The surface this binder covers is a sheet of strands bordered by loops. Much of the sheet is lined with nonpolar side chains, while polar and charged groups sit toward one side and in the loops. The target is an SHS2 domain-containing protein from Chloroflexota, and the sequence shown may be a single domain of it. The binder is a helical minibinder of 71 residues.

Target sequence: MSKRSTLTSIDVGTTKICTTTADVSDGGDVRVTGVGVTPSRGLHKGLVVNINEAKEAIRESVRKAEQASDFKVESAYVGVTGSPKPTEISLVSW

Starting binder: MKAFKKKLRKMSIEEVQQELKKALQANLVIIQKAQNNGATKEILKQYIIVMQKKEAILDVLEEKEAAAASQ

This is the structural model for those sequences.
């Protein structure tokens, strides 16, 4: 039985936050299932200056991607402009 | 990214939307590689480049959609 998995990316950019959901097949094929884009808030020149505004903007981006994909996002890899690597986070308690 | 944005601005909205789809897929493939092989310096460098391209594409798409709405 083939095992299919999901992958979610949250890219926190200078002007926009982009959440993308996708299905990943056993063969490694990635199919985008949903995208949510919101204006960035709580950031100044790549630095978090208001954590609550940043978290709210991320939640909005995630909700849009969930609506587009009809899939509940429980975890995601988050990349921030100016950060050297993406970090996996759990969204269950958000 | 100035040259990349200039190229995108010459494209139709539909062509820019295809560039977005490609960039979103590439970004996720890079994250998958990081999960499977570890986040090497080269993988992280590629991730940053694609993330910057994605933002440029979204900026240009927003410009084109605003221009279309004003007509």
């Amino acid at each position: 039985m083939s095992k299919r998995s999901t992958l979610t990316s949250i890219d926190v950019g200078t002007t926009k936050i982009c959440t993308t959901t996708a299905d990943v097949s056993d063969g490694g094929d990635v199919r985008v299932t949903g995208v949510g884009v919101t204006p960035s808030r709580g950031l100044h020149k790549g630095l978090v200056v208001n954590i609550n505004e940043a978290k709210e903007a991320i939640r909005e981006s995630v909700r849009k991607a969930e609506q587009a994909s009809d899939f509940k996002v429980e975890s995601a890899y988050v990349g921030v402009t100016g950060s050297p690597k993406p970090t996996e986070i759990s969204l269950v308690s958000w | 990214m100035k040259a990349f944005k200039k190229k995108l601005r010459k494209m139709s909205i539909e062509e820019v939307q295809q560039e977005l789809k490609k960039a979103l897929q590439a970004n996720l493939v890079i994250i998958q590689k990081a999960q499977n092989n570890g986040a090497t310096k080269e993988i992280l460098k590629q991730y940053i480049i694609v993330m910057q391209k994605k933002e440029a594409i979204l900026d240009v798409l927003e410009e084109k959609e605003a221009a279309a709405a004003s007509q």

Every structure and binding effect described here comes from computation, not from measurement.

At the start, the binder's second helix lays Leu24, Leu28, Val29 and Ile31 across a patch formed by the target's Leu7, Thr20, Val30, Val35 and Tyr77. Its third helix runs from the target loop around Pro84, past Asp11, to Thr14, Thr15 and Lys16. Each step makes one or two swaps in the parent, meaning the best design so far, and is judged against that parent.

Step 1 swaps the binder's Glu55 to Arg and Leu58 to Arg. Against the parent, this variant loses on predicted affinity. In the parent, Glu55 hydrogen bonds to the target's Thr15 and to the backbone of Thr14 and Thr15, while Leu58 rests on the target's Lys16, Cys18 and Val37. The variant cannot be placed on the target with confidence, so its contacts are unknown. Two new positive charges near Lys16 are plausibly unwelcome, but we cannot divide the blame between them. Both swaps are dropped.

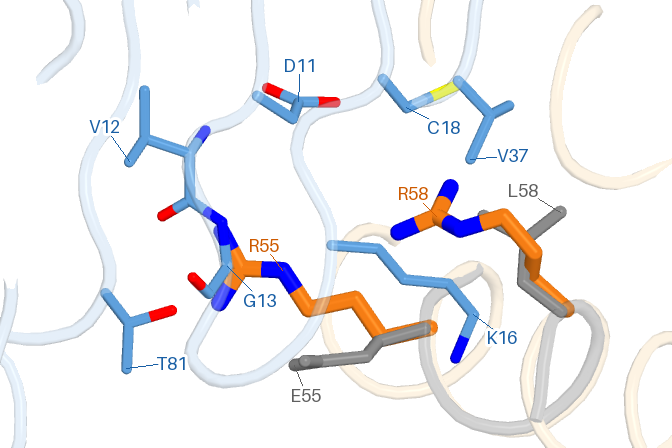
Glu55 to Arg and Leu58 to Arg, laid onto the parent's pose near the target's Gly13, Lys16, Cys18 and Val37, with old side chains gray, new ones orange and target residues blue. Each close-up shows one of several predicted models, with close polar atoms joined by dashes; the discussion ignores those that don't recur across predictions.

Step 2 swaps Gln35 to Arg, in the binder's second helix. The model says this strengthens the interface. Glutamine both lies against the target's Tyr77 and hydrogen bonds to it; arginine keeps the packing without the hydrogen bond. The contacts alone do not explain the gain, though arginine's long chain and flat charged tip are generally good partners for an aromatic ring. Arg35 joins the parent.

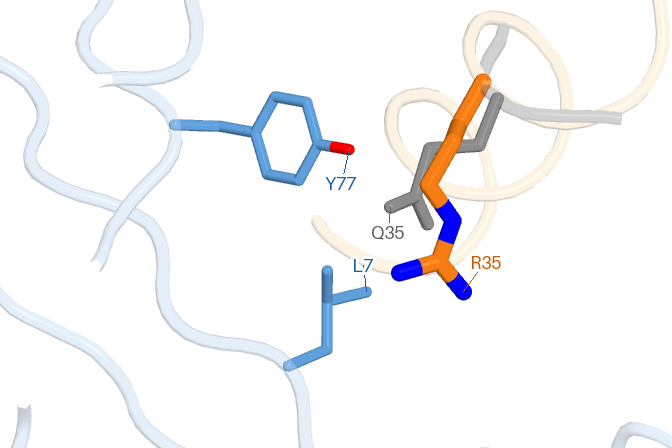
Gln35 to Arg, beside the target's Leu7 and Tyr77.

Step 3 swaps Val29 to Met and Met51 to Ala. With both in place, the binder is predicted to hold the target more loosely. Methionine at 29 touches the target's Val30 just as valine does. At 51, in the third helix, methionine reaches the target's Asp11, whereas alanine makes no lasting contact, and the binder's Asn27 also loses a hydrogen bond to Asp11. The shortened side chain is the likelier culprit, although it is not tested alone. The parent stands.

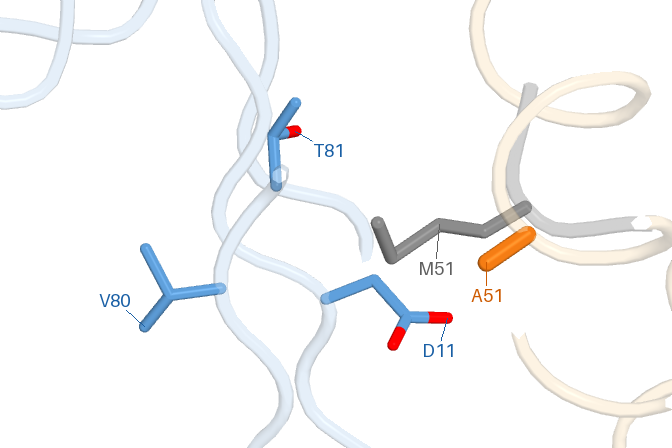
Met51 to Ala, with the target's Asp11, Val80 and Thr81.

Step 4 swaps Arg35 to Ile. Binding, as modelled, is reduced. Both side chains lean on the target's Tyr77, so the loss is not a matter of a missing partner. A reasonable inference is that a short, branched hydrocarbon cannot lie along the ring as arginine can, and offers it no charged group. Arg35 stays.

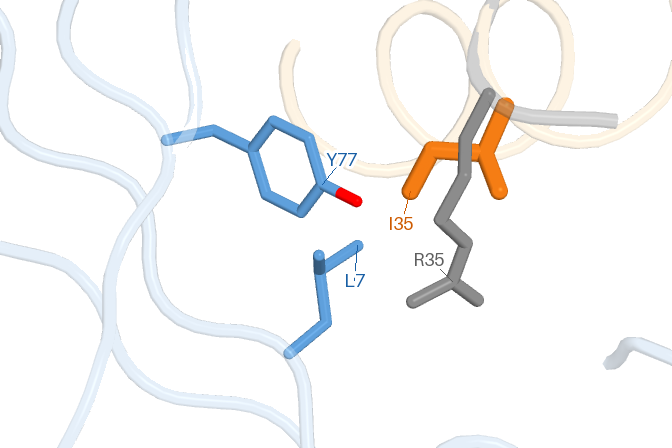
Arg35 to Ile, next to the target's Leu7 and Tyr77.

Step 5 swaps Leu28 to Ile, in the middle of the second helix. Predicted binding rises. Isoleucine keeps leucine's contacts with the target's Leu7, Thr20 and Val30 and adds Ala22. The two residues are isomers, so this looks like a better fit of shape to a largely nonpolar patch. Neighbors adjust too: the binder's Asn27 and Arg35 gain hydrogen bonds to the target's Ser9 and Tyr77, while its Gln25 and Val29 lose their hold on Val30. Ile28 is carried forward.

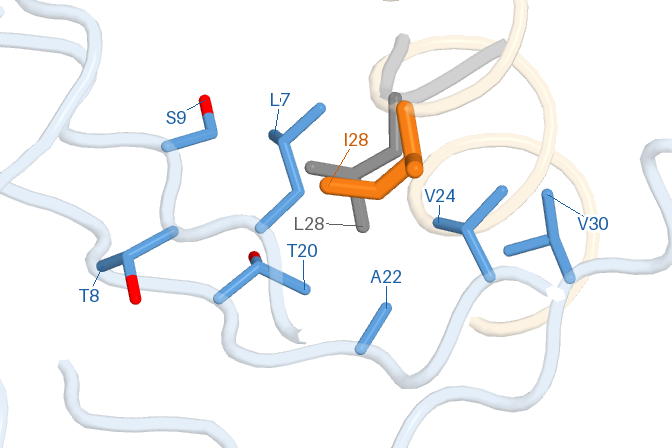
Leu28 to Ile, among the target's Leu7, Thr20, Ala22 and Val30.

Step 6 swaps Ile43 to Val, in the third helix. The bottom line is that computed binding is essentially unaffected. Neither side chain keeps any steady contact with the target, so removing a methylene group here has little to disturb at the interface. The parent keeps Ile43.

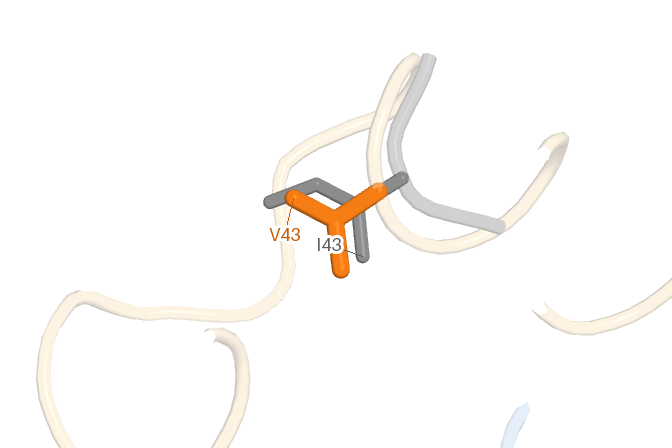
Ile43 to Val, with no target residue close enough to be drawn.

Step 7 swaps Leu24 to Val. Against the parent, the variant roughly ties on predicted affinity. Leucine covers the target's Thr20, Val32 and Val35; valine retains Thr20 and Val32 but falls short of Val35. Farther off, the binder's Leu44 slips from the target's Pro84. This part of the sheet apparently tolerates a smaller aliphatic side chain without rewarding it, and Leu24 remains.

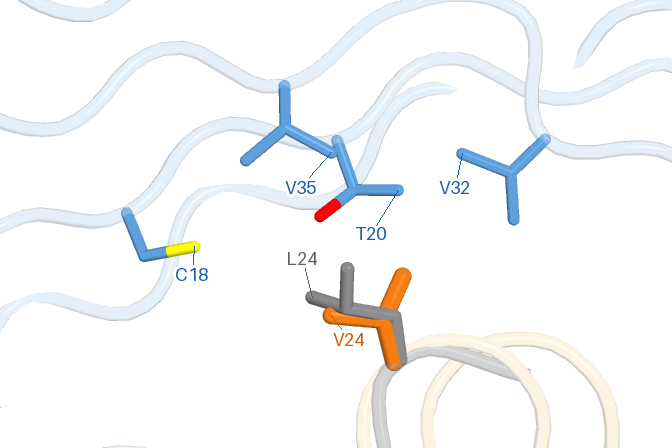
Leu24 to Val, facing the target's Thr20, Val32 and Val35.

Step 8 swaps Glu55 to Ser. According to the model, this weakens the interface. In the current parent, the glutamate sits against the target's Gly13 and Thr14 and hydrogen bonds to Thr15 and to the backbone from Thr14 through Lys16. Serine holds none of these, and the binder's Asp59 loses its own bond to Thr15. A loop that presents backbone NH groups is a natural seat for a carboxylate, and serine probably lacks both the reach and the charge. Glu55 is retained.

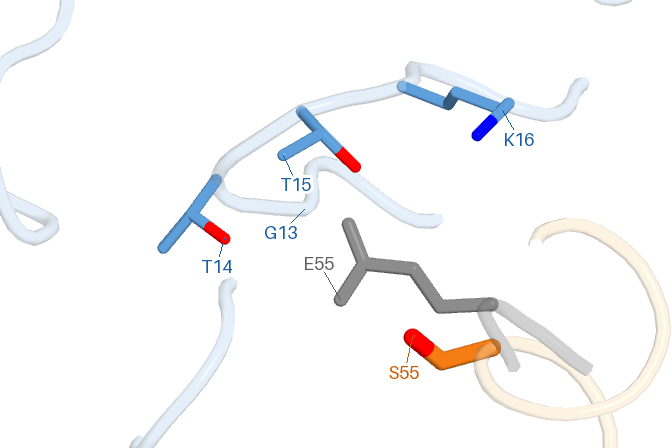
Glu55 to Ser, at the target's Gly13, Thr14, Thr15 and Lys16.

Step 9 swaps Lys54 to Glu, in the third helix. With this change, the binder is expected to bind about as before. Lysine forms a salt bridge with the target's Asp11 and packs against Asp11 and Cys18. Glutamate preserves the packing but puts a negative charge close to the aspartate, and the binder's Glu55 loses its backbone bond to Lys16. The tie suggests that the salt bridge is worth little on balance, as can happen when pairing charges means stripping water from them. Lys54 stays in the parent.

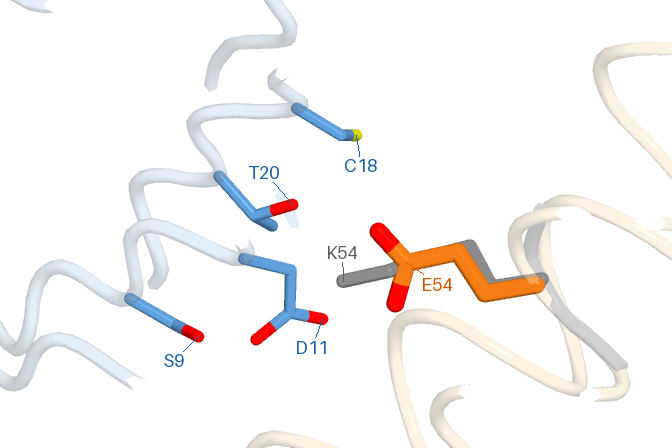
Lys54 to Glu, near the target's Ser9, Asp11, Cys18 and Thr20.

Step 10 swaps Lys54 to Asp. Modelled binding is greatly reduced. No reliable pose emerges, so we cannot see what replaces lysine's contacts with the target's Asp11 and Cys18. Charge alone is a poor explanation, since glutamate is tolerated. More likely, aspartate is too short to supply the same packing, and it is also less comfortable in a helix. The swap is discarded.

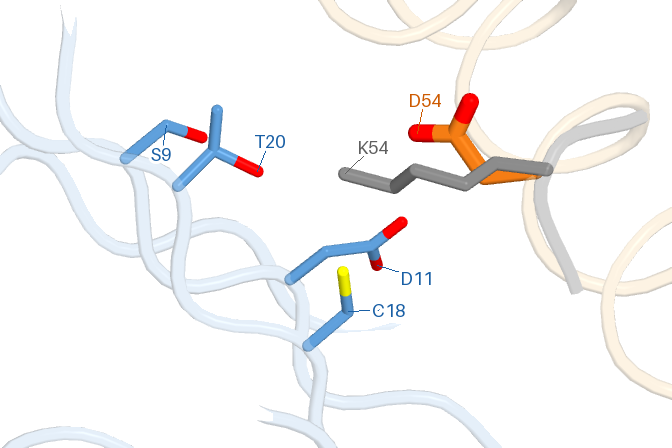
Lys54 to Asp, with the target's Asp11 and Cys18 nearby.

Step 11 swaps Leu24 to Gln and Leu58 to Phe. Given this pair, predicted binding drops sharply. In the parent, Leu24 lies on the target's Thr20, Val32 and Val35, and Leu58 on its Lys16, Cys18 and Val37. The variant's position on the target is too uncertain to read. A polar amide on nonpolar ground could be costly, as could a rigid ring where a leucine fits, and the pair does not tell us which matters. Both leucines stay.

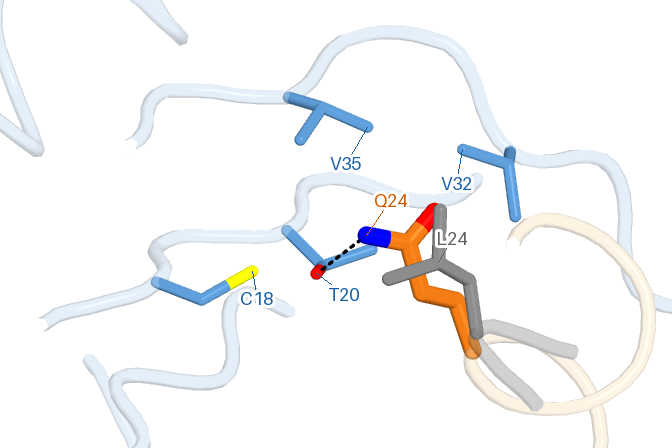
Leu24 to Gln, opposite the target's Thr20, Val32 and Val35.

Step 12 swaps Asp59 to Lys, late in the third helix. The computed verdict is much poorer binding. Aspartate hydrogen bonds to the target's Thr15 and forms a salt bridge with its Lys16. Lysine finds no stable partner, and the binder's Glu55 and Leu58 both lose contact with Lys16. Repulsion between the two lysines probably loosens this end of the helix. Compare position 54: the same kind of change, a charge reversal, can matter very differently a few residues apart. Asp59 is kept.

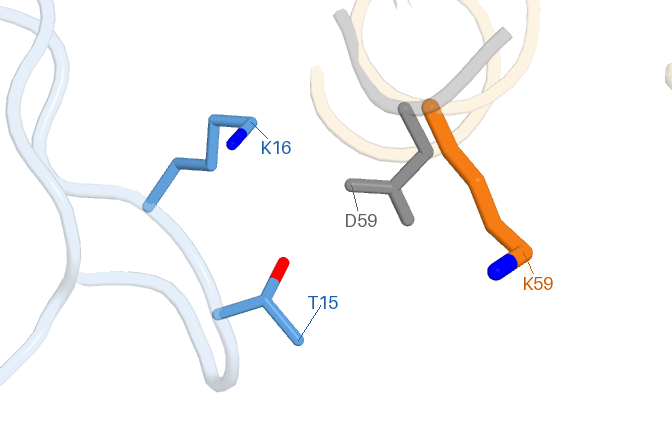
Asp59 to Lys, beside the target's Thr15 and Lys16.

Step 13 swaps Gln32 to Leu and Leu44 to Gln. Against the parent, this variant wins on predicted affinity. At 32, glutamine touches the target's Val24, and leucine reaches Leu7 as well, extending the nonpolar face of the second helix. At 44, glutamine keeps the target's Pro84 but gives up Lys85. Meanwhile the binder's Tyr47 settles onto Pro84 and Lys85 and its Ile48 onto Pro84, though the hydrogen bonds from Asn27 and Arg35 disappear. Better packing seems to outweigh those bonds, but the credit belongs to the pair. Both swaps enter the parent.

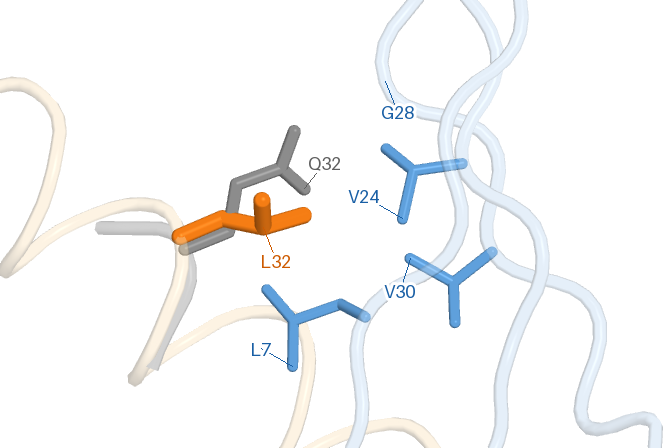
Gln32 to Leu, with the target's Leu7, Val24 and Val30.

Step 14 swaps Gln44 to Glu. In the model, the interface is left about as strong as it was. Either side chain rests on the target's Pro84, and the new carboxylate forms no salt bridge with neighboring Lys85. Similar shapes seem to do the same job here regardless of charge. Gln44 remains.

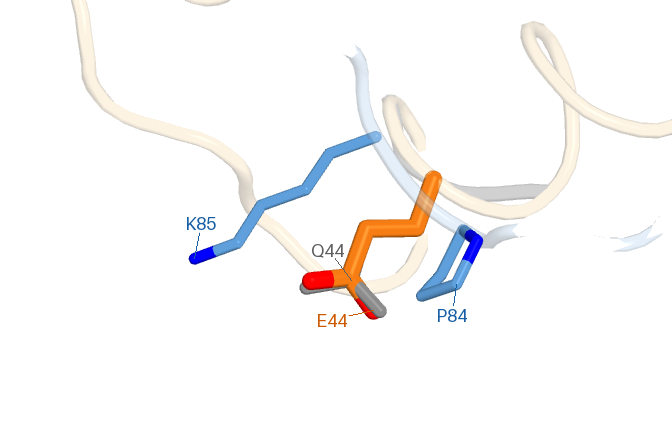
Gln44 to Glu, by the target's Pro84 and Lys85.

Step 15 swaps Gln25 to Arg and Ala39 to Phe. With the two together, the binder is predicted to grip the target more tightly. Gln25 only grazes the target's Val30 and Val32, whereas arginine packs against Val30, hydrogen bonds to its backbone and forms a salt bridge with the target's Asp29. In the binder's loop between the two helices, Ala39 touches the target's Lys85, and phenylalanine covers Pro86 too; aromatic rings often sit well against proline. The binder's Asn27 also regains its bond to Ser9. Either swap could contribute, and both are carried forward.

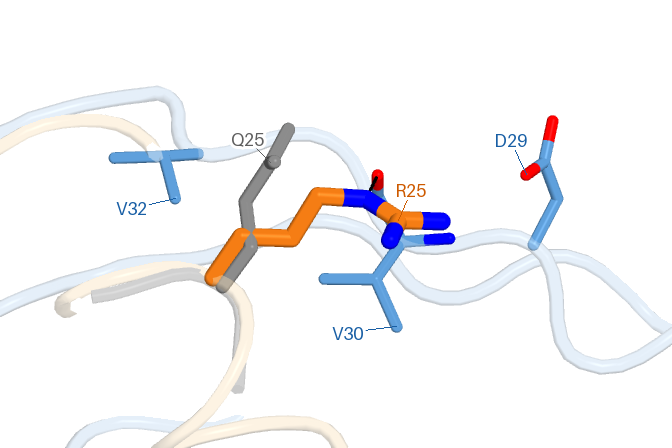
Gln25 to Arg, near the target's Asp29, Val30 and Val32.

Step 16 swaps Lys54 to Glu again, now in the updated parent. Binding, by prediction, is improved. As in step 9, a salt bridge with the target's Asp11 gives way to like charges in close approach, which cannot itself explain a gain. The surroundings shift, however. The binder's Leu24, Ile31 and Met51 pick up the target's Cys18, Pro86 and Val80, respectively, while Asn27 lets go of Ser9 and Ile28 of Thr20. The benefit may come from this reseating, and it shows why a neutral swap is worth retesting once other residues change. Glu54 joins the parent.

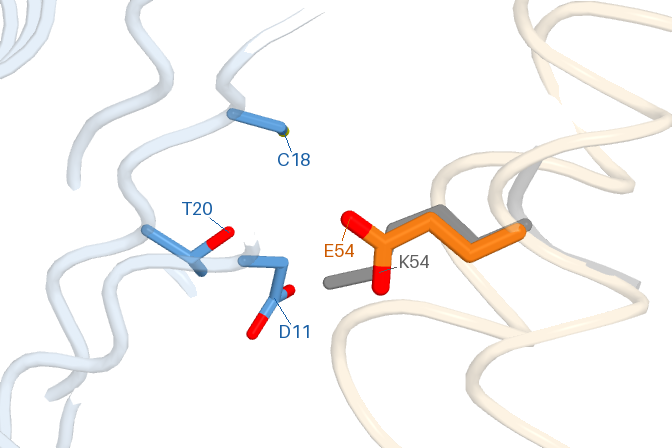
Lys54 to Glu, with the target's Asp11, Cys18 and Thr20.

Step 17 swaps Leu24 to His and Tyr47 to Phe. Expected binding drops. Leucine now lies on the target's Cys18 and Val35, and histidine keeps only Val35. Phenylalanine at 47 retains tyrosine's contacts with the target's Pro84, Lys85 and Pro86 and adds Gly79, but the binder's Ile31 and Met51 come away from Pro86 and Thr81. A polar ring at 24 is a plausible cause, though the missing tyrosine hydroxyl cannot be ruled out. Neither swap is kept.

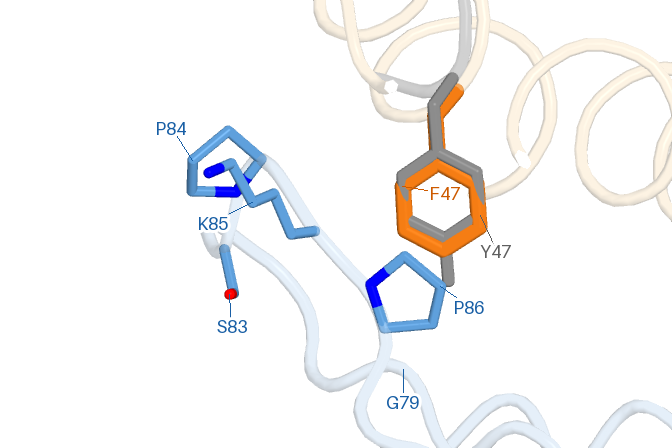
Tyr47 to Phe, against the target's Gly79, Pro84, Lys85 and Pro86.

Step 18 swaps Leu24 to Trp. The computed result is poorer binding. Tryptophan touches the same target residues as leucine, Cys18 and Val35, so its extra bulk brings it no new partner. Some contacts return elsewhere, including the binder's Ile28 with Thr20, but its Met51 and Glu55 both lose the target's Thr81. The large ring may shift the way the helices sit, which would fit the tolerance for smaller valine. Leu24 stays.

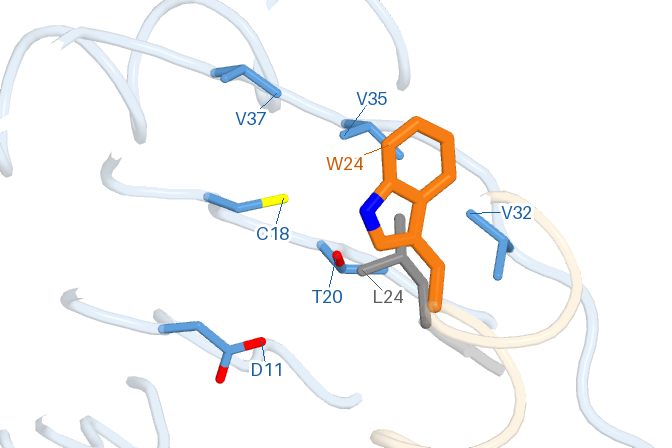
Leu24 to Trp, over the target's Cys18, Thr20, Val32 and Val35.

The best design overall is the one from step 16. It carries Gln25 to Arg, Leu28 to Ile, Gln32 to Leu, Gln35 to Arg, Ala39 to Phe, Leu44 to Gln and Lys54 to Glu. It is predicted to bind far better than the starting binder, and its interface is modelled with confidence.

Final binder: MKAFKKKLRKMSIEEVQQELKKALRANIVIILKARNNGFTKEIQKQYIIVMQKEEAILDVLEEKEAAAASQ

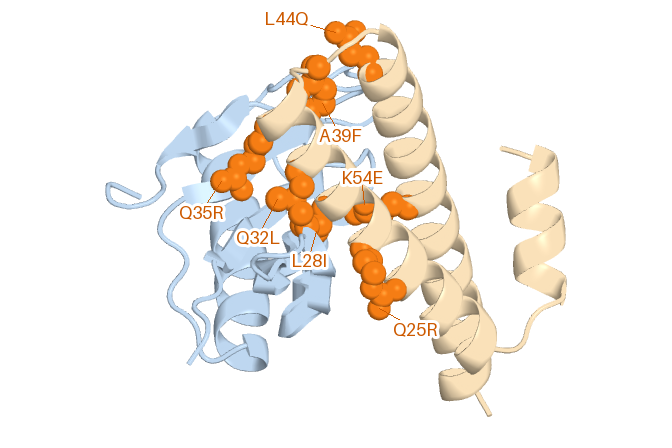
The whole final complex, with the target pale blue, the binder pale orange and the side chains that differ from the start shown as orange spheres.

What, then, does this target want? On the sheet, the predictions favor medium-sized aliphatic side chains from the binder: Ile28 over the target's Leu7, Ala22 and Val30, flanked by Ile31 and Leu32, with Leu24 over Cys18 and Val35. They favor arginine at 35 against the target's Tyr77. Toward the target's Pro84 to Pro86 loop, the best design presents the aromatic rings of Phe39 and Tyr47, and nearby Met51 reaches Val80 and Thr81. Leu32, Gln44, Arg25 and Phe39 arrive in pairs, so their individual value is uncertain.

At the target's Thr14, Thr15 and Lys16, the predictions favor acidic side chains, with the binder's Glu55 and Asp59 taking hydrogen bonds, Glu62 pairing with the lysine and Leu58 packing alongside. Position 54 appears to need length more than a charge opposite to the target's Asp11, with glutamate preferred in the final setting. The modelled outcomes argue against a positive charge facing Lys16, short side chains at 54 and 55, isoleucine at 35 and a bulky ring at 24. Less certainly, because the evidence comes from paired swaps, they also discourage trimming Met51, making position 24 polar or replacing Leu58 with something larger.